The target is a bacterial four helix bundle protein.

Target sequence: MATESPCTTQPCINRLVRKCSVRAARIRFLPRAFPAYRWGVSAYEDLDAFKACHELTLAVHRVAEKLEERDTTLSGYLWAAALCASSRIARGSGFRNRRMFAACVDRTLAALAEISYYLEMGYAMGLISKEERQELESLGGRALFYSMKLVMSLAGGSPNEPA

Starting nanobody, numbered sequentially along the chain: EVQLQESGGGLVQAGGSLRLSCAASGSISSILNAGWYRQAPGKQREVVAVISSGGETGYVDSVKGRFTISRDNAKNTVYLQMNSLKPEDTAVYYCNVWSFRRPPVDEWGKGTLVTVSS

Computed backbone of the complex, before any changes:
């Protein structure tokens, strides 16, 4: 159905600013009971799962930037998966329904599995160093653990209760 | 490859206690996470408790304050101490291990049956 319009061609500075401006970490989101469009401190930023995923996302970005010169395709997939890991928690926290939130966190779990695969591929191809792989696996392990804890927490409460 | 064997189940009256053990062959060293799961008749297997390689734990609400997951890395063993048992805790209990790089073991163990009578 929808055809996505190409982004307007703008100077590199504008593109970089827009890229940075849409990162979830800059946008304060609603408290658990707030209307959808109020800006403010968001509960997701306080979640251990988000913190761990966000740290992973930032670390992946550094590796993906270096990887881009050597394999643009793998770099793009790796970066997209890292953004998904964090952004799905942020998106899920915007729902007042715990089951919808948990479904979004399931997407985080899927993205973490993809990141693990891309790191394995990058390492096997000699594109990601042993040290980079170890760092990202450690951060990924924390992200995975806390995301599972978040799903467990959401499953235990009322369907309409916030995380 | 890691193989898992659960033990410690049995028949216990409501309010009683049991301690489950999950012995792993191969290494479940400090780099793996572990979890206990349960499957009641006619229901899907559900996670009960998890423990990270570093010892941090998580529980579903229905067991918080009653169950304690722990690990002994030197023995390659994960434990679930179950106190104040209720009939709704009746299930076959399973363990599994995973990490960021390693998915949970594909073949679950036989599990250990916990029956809580009222």

All structures and binding effects here are computed rather than measured, so they may not hold up.

## Candidate 1

What does N33Y+P103G+P104F do to the nanobody's predicted binding strength? It falls sharply. In CDR1, Y33 rests against the target's F145, which N33 only grazed. CDR3 positions 103 and 104 make no lasting contact before or after, but nearby R101 loses its hold on the target's E137. Replacing both prolines may unsettle the loop, though no single mutation can be blamed.

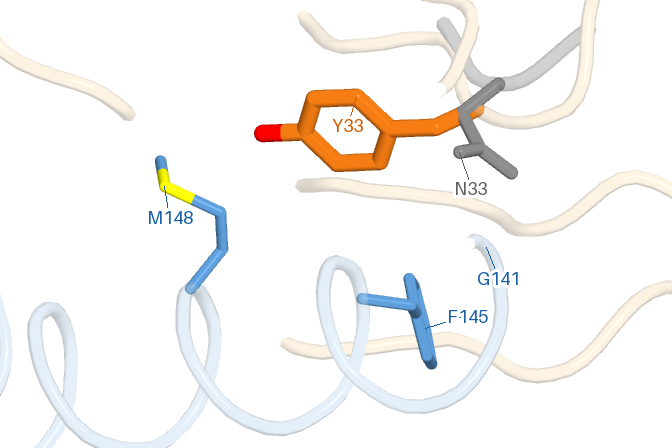
N33Y beside target G141, F145 and M148, with the old side chain gray, the new one orange and target residues blue. Throughout, dashed lines are the polar contacts of just the one model drawn; the description keeps to bonds found in a majority of the models.

## Candidate 2

How is binding affected by I51L+E56D+G58F+F100H? Very negatively, the prediction says, and the nanobody docks differently. In CDR3, F100 lay among target L112, I115, S116, E137 and G140, whereas H100 only brushes A113, S116 and Y117. In CDR2, D56 leaves target F145 and Y146 to hydrogen-bond with S138, F58 meets G141, R142 and F145, and L51 has no stable partner. Losing the hydrophobic phenylalanine anchor is one plausible cause.

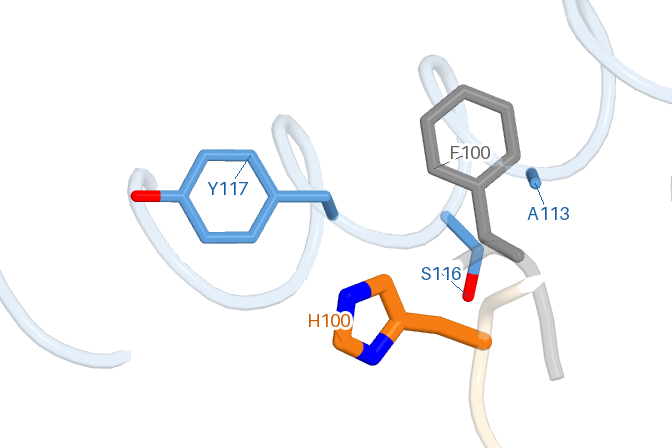
F100H near target A113, S116 and Y117, with the old binder laid onto the new pose.

## Candidate 3

Is N33Y+I51V+S52P+S99R expected to give a stronger binder, a weaker one or no change? A much weaker one, with no reliable docking. The binder's S52 sat against target F145, while N33 and I51 skimmed that ring and S99 skimmed L144. Proline could distort CDR2, or arginine could crowd a hydrophobic surface, but these possibilities cannot be separated.

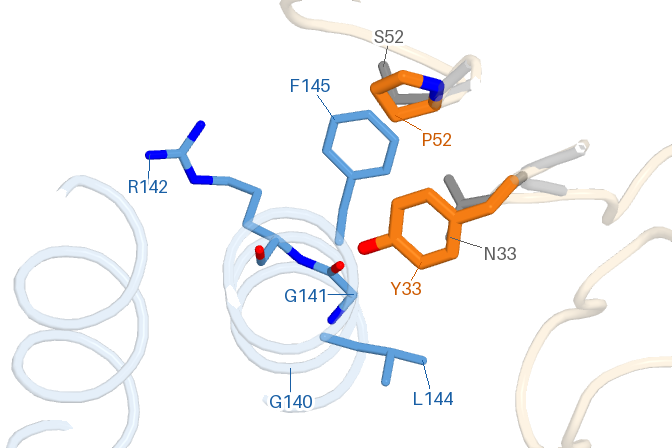
N33Y and S52P near target G140, G141, R142, L144 and F145, with the variant laid onto the earlier pose.

## Candidate 4

What is the impact of L32D on predicted binding strength? Essentially none. Neither leucine nor aspartate at this CDR1 position keeps contact with the target, which probably explains why such different chemistry matters so little. The starting design remains the best so far.

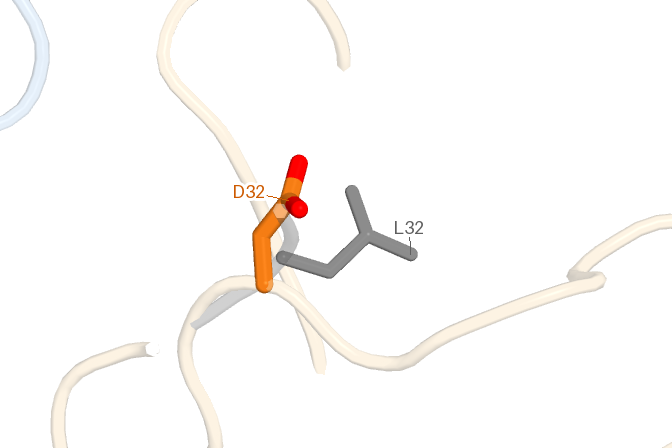
L32D, with no target residue close enough to be drawn.

## Candidate 5

How does modelled binding respond to R101H? Negatively. The binder's R101 lies near the like-charged target R133, but it also leans on R133 and E137. The shorter H101 gives up those contacts and only grazes target S116 and E120. Arginine's reach, and perhaps its attraction to E137, seems to outweigh the repulsion.

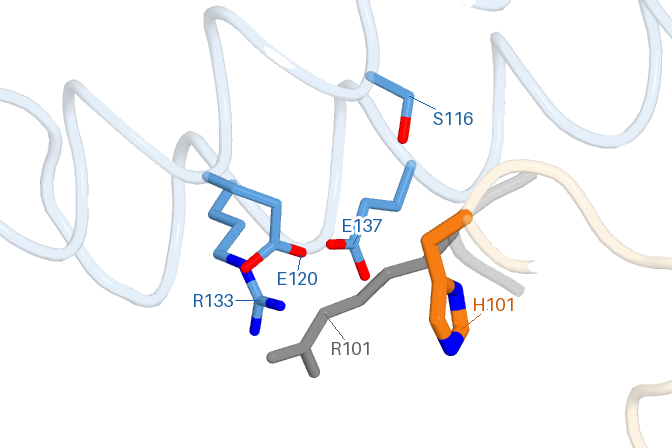
R101H with target S116, E120, R133 and E137.

## Candidate 6

Where does L32D+N33Y+P103G+V105I belong: stronger, weaker or unchanged? Stronger, by prediction, and it becomes the best design so far. The binder's Y33 now lies against target G141 and F145 and hydrogen-bonds to the backbone of G141 and R142. Tyrosine suits such a spot, offering both a ring and a hydroxyl. D32, G103 and I105 make no lasting contact.

Candidate 1 also carried N33Y and P103G, so their value appears to depend on the accompanying mutations.

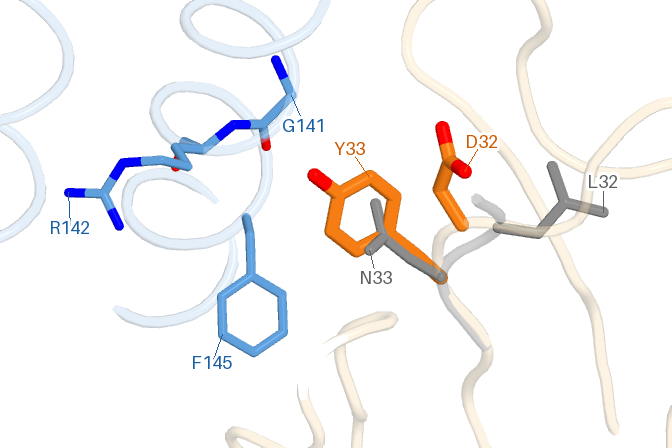
N33Y and L32D with target G141, R142 and F145.

## Candidate 7

What happens to predicted binding strength with W98K? It increases, and this mutation is carried forward. In CDR3, W98 touched target M148, while K98 lies along both L144 and M148. Elsewhere, the binder's D32 reaches G141, Y33 reaches M148 and F100 reaches L119. Y33 and F100 both let go of G141, which costs Y33 a hydrogen bond.

Lysine forms no salt bridge here. Its slim, flexible hydrocarbon stem may simply let its neighbors settle better than tryptophan did.

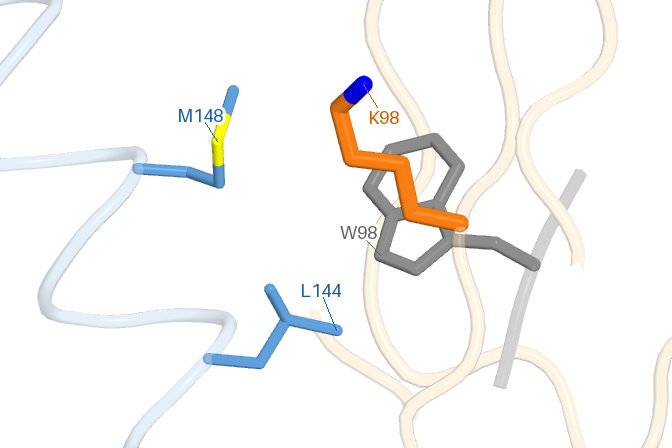
W98K with target L144 and M148.

## Candidate 8

How is binding affected by I51L? Hardly at all in the prediction. Both side chains at this CDR2 position only skim target F145, so exchanging similar hydrophobic shapes probably changes little. The design from candidate 7 stays in place.

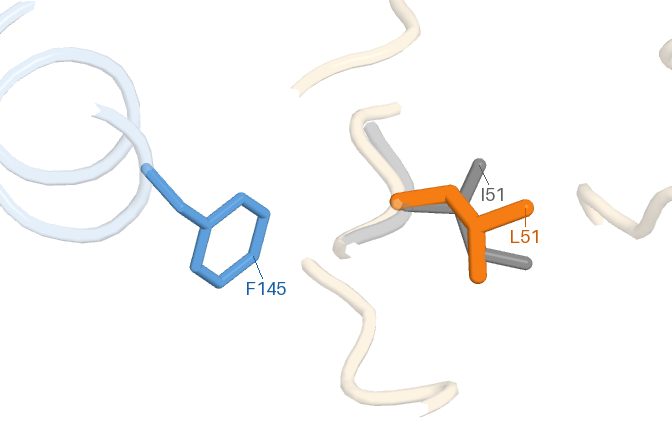
I51L with target F145.

## Candidate 9

Does S52T+G58A+Y59Q+F100L model as stronger, weaker or the same? Far weaker, and no dependable complex emerges. The binder's S52 had met target F145, G58 had grazed K149 and M152, and Y59 had grazed M152. Leucine keeps position 100 hydrophobic but lacks the flat ring that spanned target L112 to G140. That loss may matter, as may added bulk at 52 and 58.

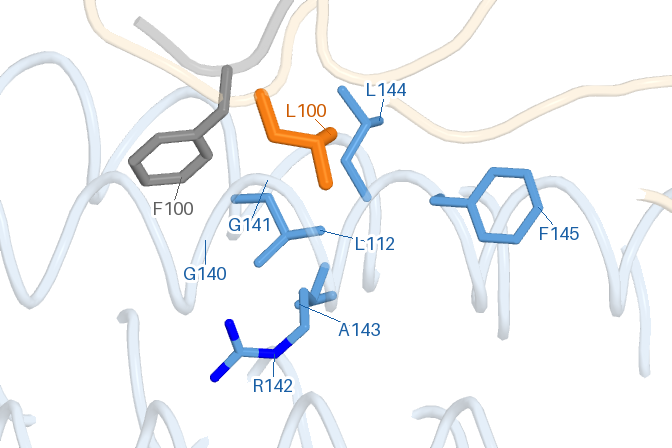
F100L near target L112 and G140 through F145, with the variant laid onto the earlier pose.

## Candidate 10

What impact does V50L+G58L+K98F+F100N have on computed binding strength? It drops steeply, leaving the placement uncertain. The binder's V50 had fitted against target F145 and M152, G58 lay near K149 and M152, and K98 ran along L144 and M148. All three become bulkier, while a small polar amide replaces the F100 ring. Crowding and a lost anchor are both plausible explanations.

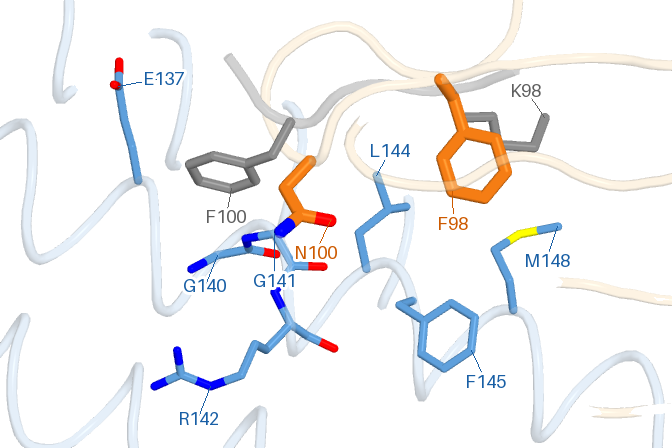
F100N and K98F near target E137, G140, G141, R142, L144, F145 and M148, with the variant laid onto the earlier pose.

## Candidate 11

How does predicted binding respond to E56D+P104I+D106S? Positively, making this the best design so far. The binder's I104 reaches target L112, A113 and L144, a hydrophobic patch that suits its branched side chain and that proline left unused. D56 keeps the contacts with target F145 and Y146, including the hydrogen bond to Y146. It gives up a salt bridge with target K149 but escapes the like-charged D48. S106 makes no lasting contact.

CDR3 also adjusts: the backbones of R102 and G103 hydrogen-bond to target S116 as F100 loses that bond, and F100 trades L119 for G141. Any of these changes could contribute.

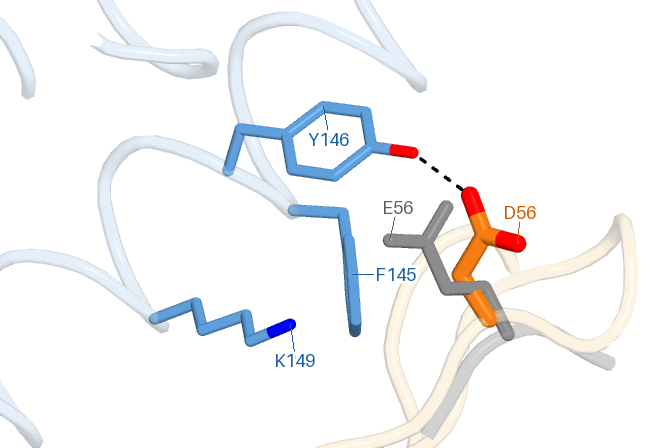
E56D with target F145, Y146 and K149.

## Candidate 12

Should F100E be classed as stronger, weaker or unchanged? Much weaker in the prediction, with no trustworthy docking. The binder's F100 had nestled among target L112, I115, S116, E137, G140 and G141. Glutamate would put a negative charge in a largely nonpolar hollow, beside the negative E137. This lone mutation is the clearest evidence that position 100 anchors the interface.

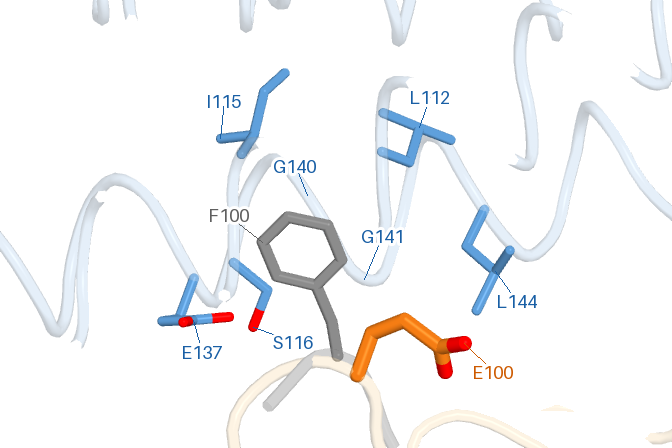
F100E with target L112, I115, S116, E137, G140, G141 and L144.

## Candidate 13

What does S52T+R101K+R102Q do to expected binding strength? It decreases greatly, and the nanobody finds no convincing position. The binder's R101 had rested on target E137 and R102 on E120, and both hydrogen-bonded to S116 through their backbones. Lysine keeps the charge but loses arginine's flat tip, and glutamine is neutral. Both may suit those glutamates less well, though threonine could also crowd target F145, where S52 sat.

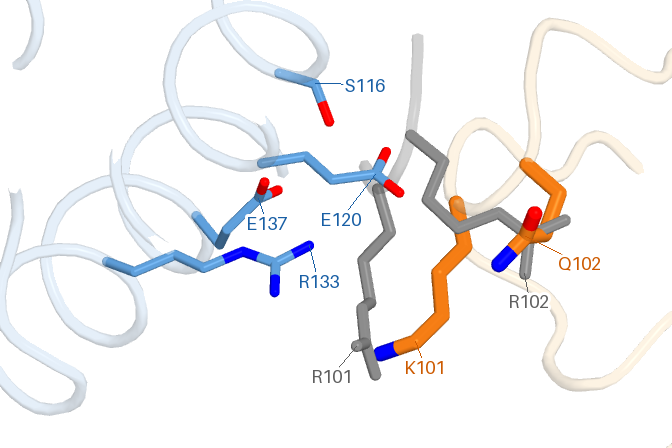
R101K and R102Q with target S116, E120, R133 and E137.

## Candidate 14

How is binding affected by V50T+G58S+F100I+G103K? Very negatively according to the model, which gives no credible arrangement. T50 brings a hydroxyl to where valine met the nonpolar target F145 and M152, and S58 adds a side chain near K149 and M152. I100 removes the anchoring ring, and K103 replaces a glycine whose backbone bonded to target S116. Each could be costly, but none is tested alone.

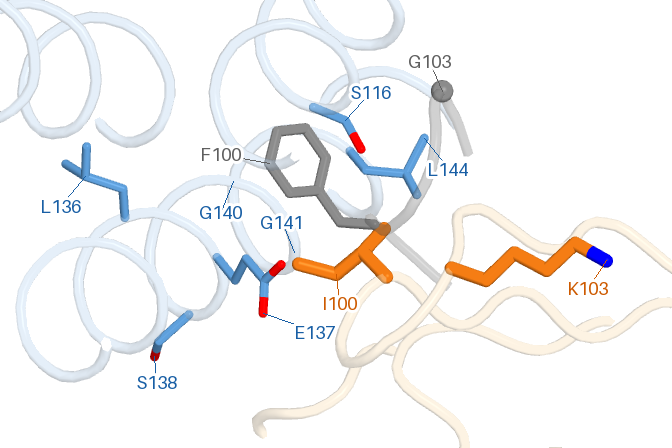
F100I and G103K near target S116, L136, E137, S138, G140, G141 and L144, with the variant laid onto the earlier pose.

## Candidate 15

Is Y33V+D56M+G103L+I104Y predicted to bind more strongly, more weakly or about the same? About the same, although the nanobody sits differently. M56 leaves target F145 and Y146 for I115, S116, E137 and G140, where F100 had been. V33 shifts from target F145 and M148 to L144 and M148. L103 loses the bond to target S116, and Y104 leaves the hydrophobic patch to hydrogen-bond with the target's D106. Methionine may compensate by filling the hollow, but these mutations are not kept.

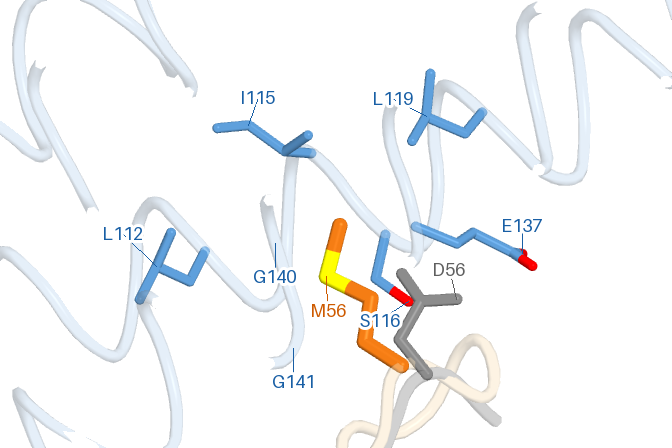
D56M near target L112, I115, S116, L119, E137, G140 and G141, with the old binder laid onto the new pose.

## What the target wants

The best design overall is candidate 11, carrying L32D+N33Y+E56D+W98K+P103G+P104I+V105I+D106S. It is predicted to bind far better than the start, with a confidently modelled interface.

Final sequence: EVQLQESGGGLVQAGGSLRLSCAASGSISSIDYAGWYRQAPGKQREVVAVISSGGDTGYVDSVKGRFTISRDNAKNTVYLQMNSLKPEDTAVYYCNVKSFRRGIISEWGKGTLVTVSS

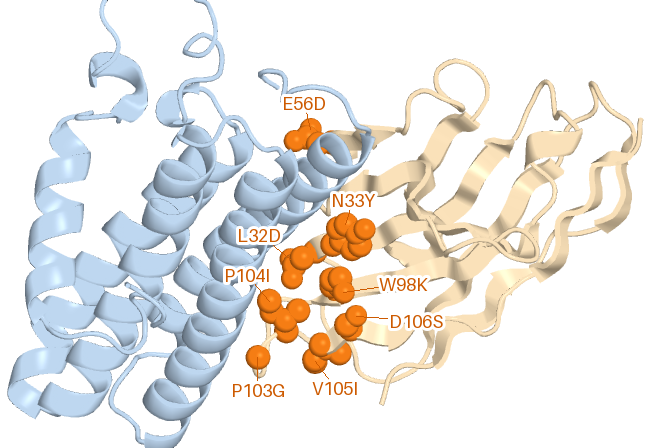
The final complex, with the target pale blue, the binder pale orange and side chains that differ from the start as orange spheres.

The predictions favor a binder that covers the target's hydrophobic helical face. In CDR3, that means phenylalanine at 100 for the hollow around target L112, I115 and G140, isoleucine at 104 for L112, A113 and L144, and lysine over tryptophan at 98, beside M148. Arginines at 101 and 102 meet target E137 and E120, and the backbone from 101 to G103 bonds to S116.

Around target F145, the favored design has tyrosine at 33, valine at 50, serine at 52 and aspartate at 56, which bonds to Y146. The binder's V47 and V50 cover target M152, and its T57 backbone bonds to K149. Positions 32 and 51 tolerate the swaps tested singly.

The predictions argue most directly against glutamate at 100 and histidine at 101. Every other replacement of F100, and every change at 50, 52 or 58, also fares badly, but only in combinations, so those warnings are less certain.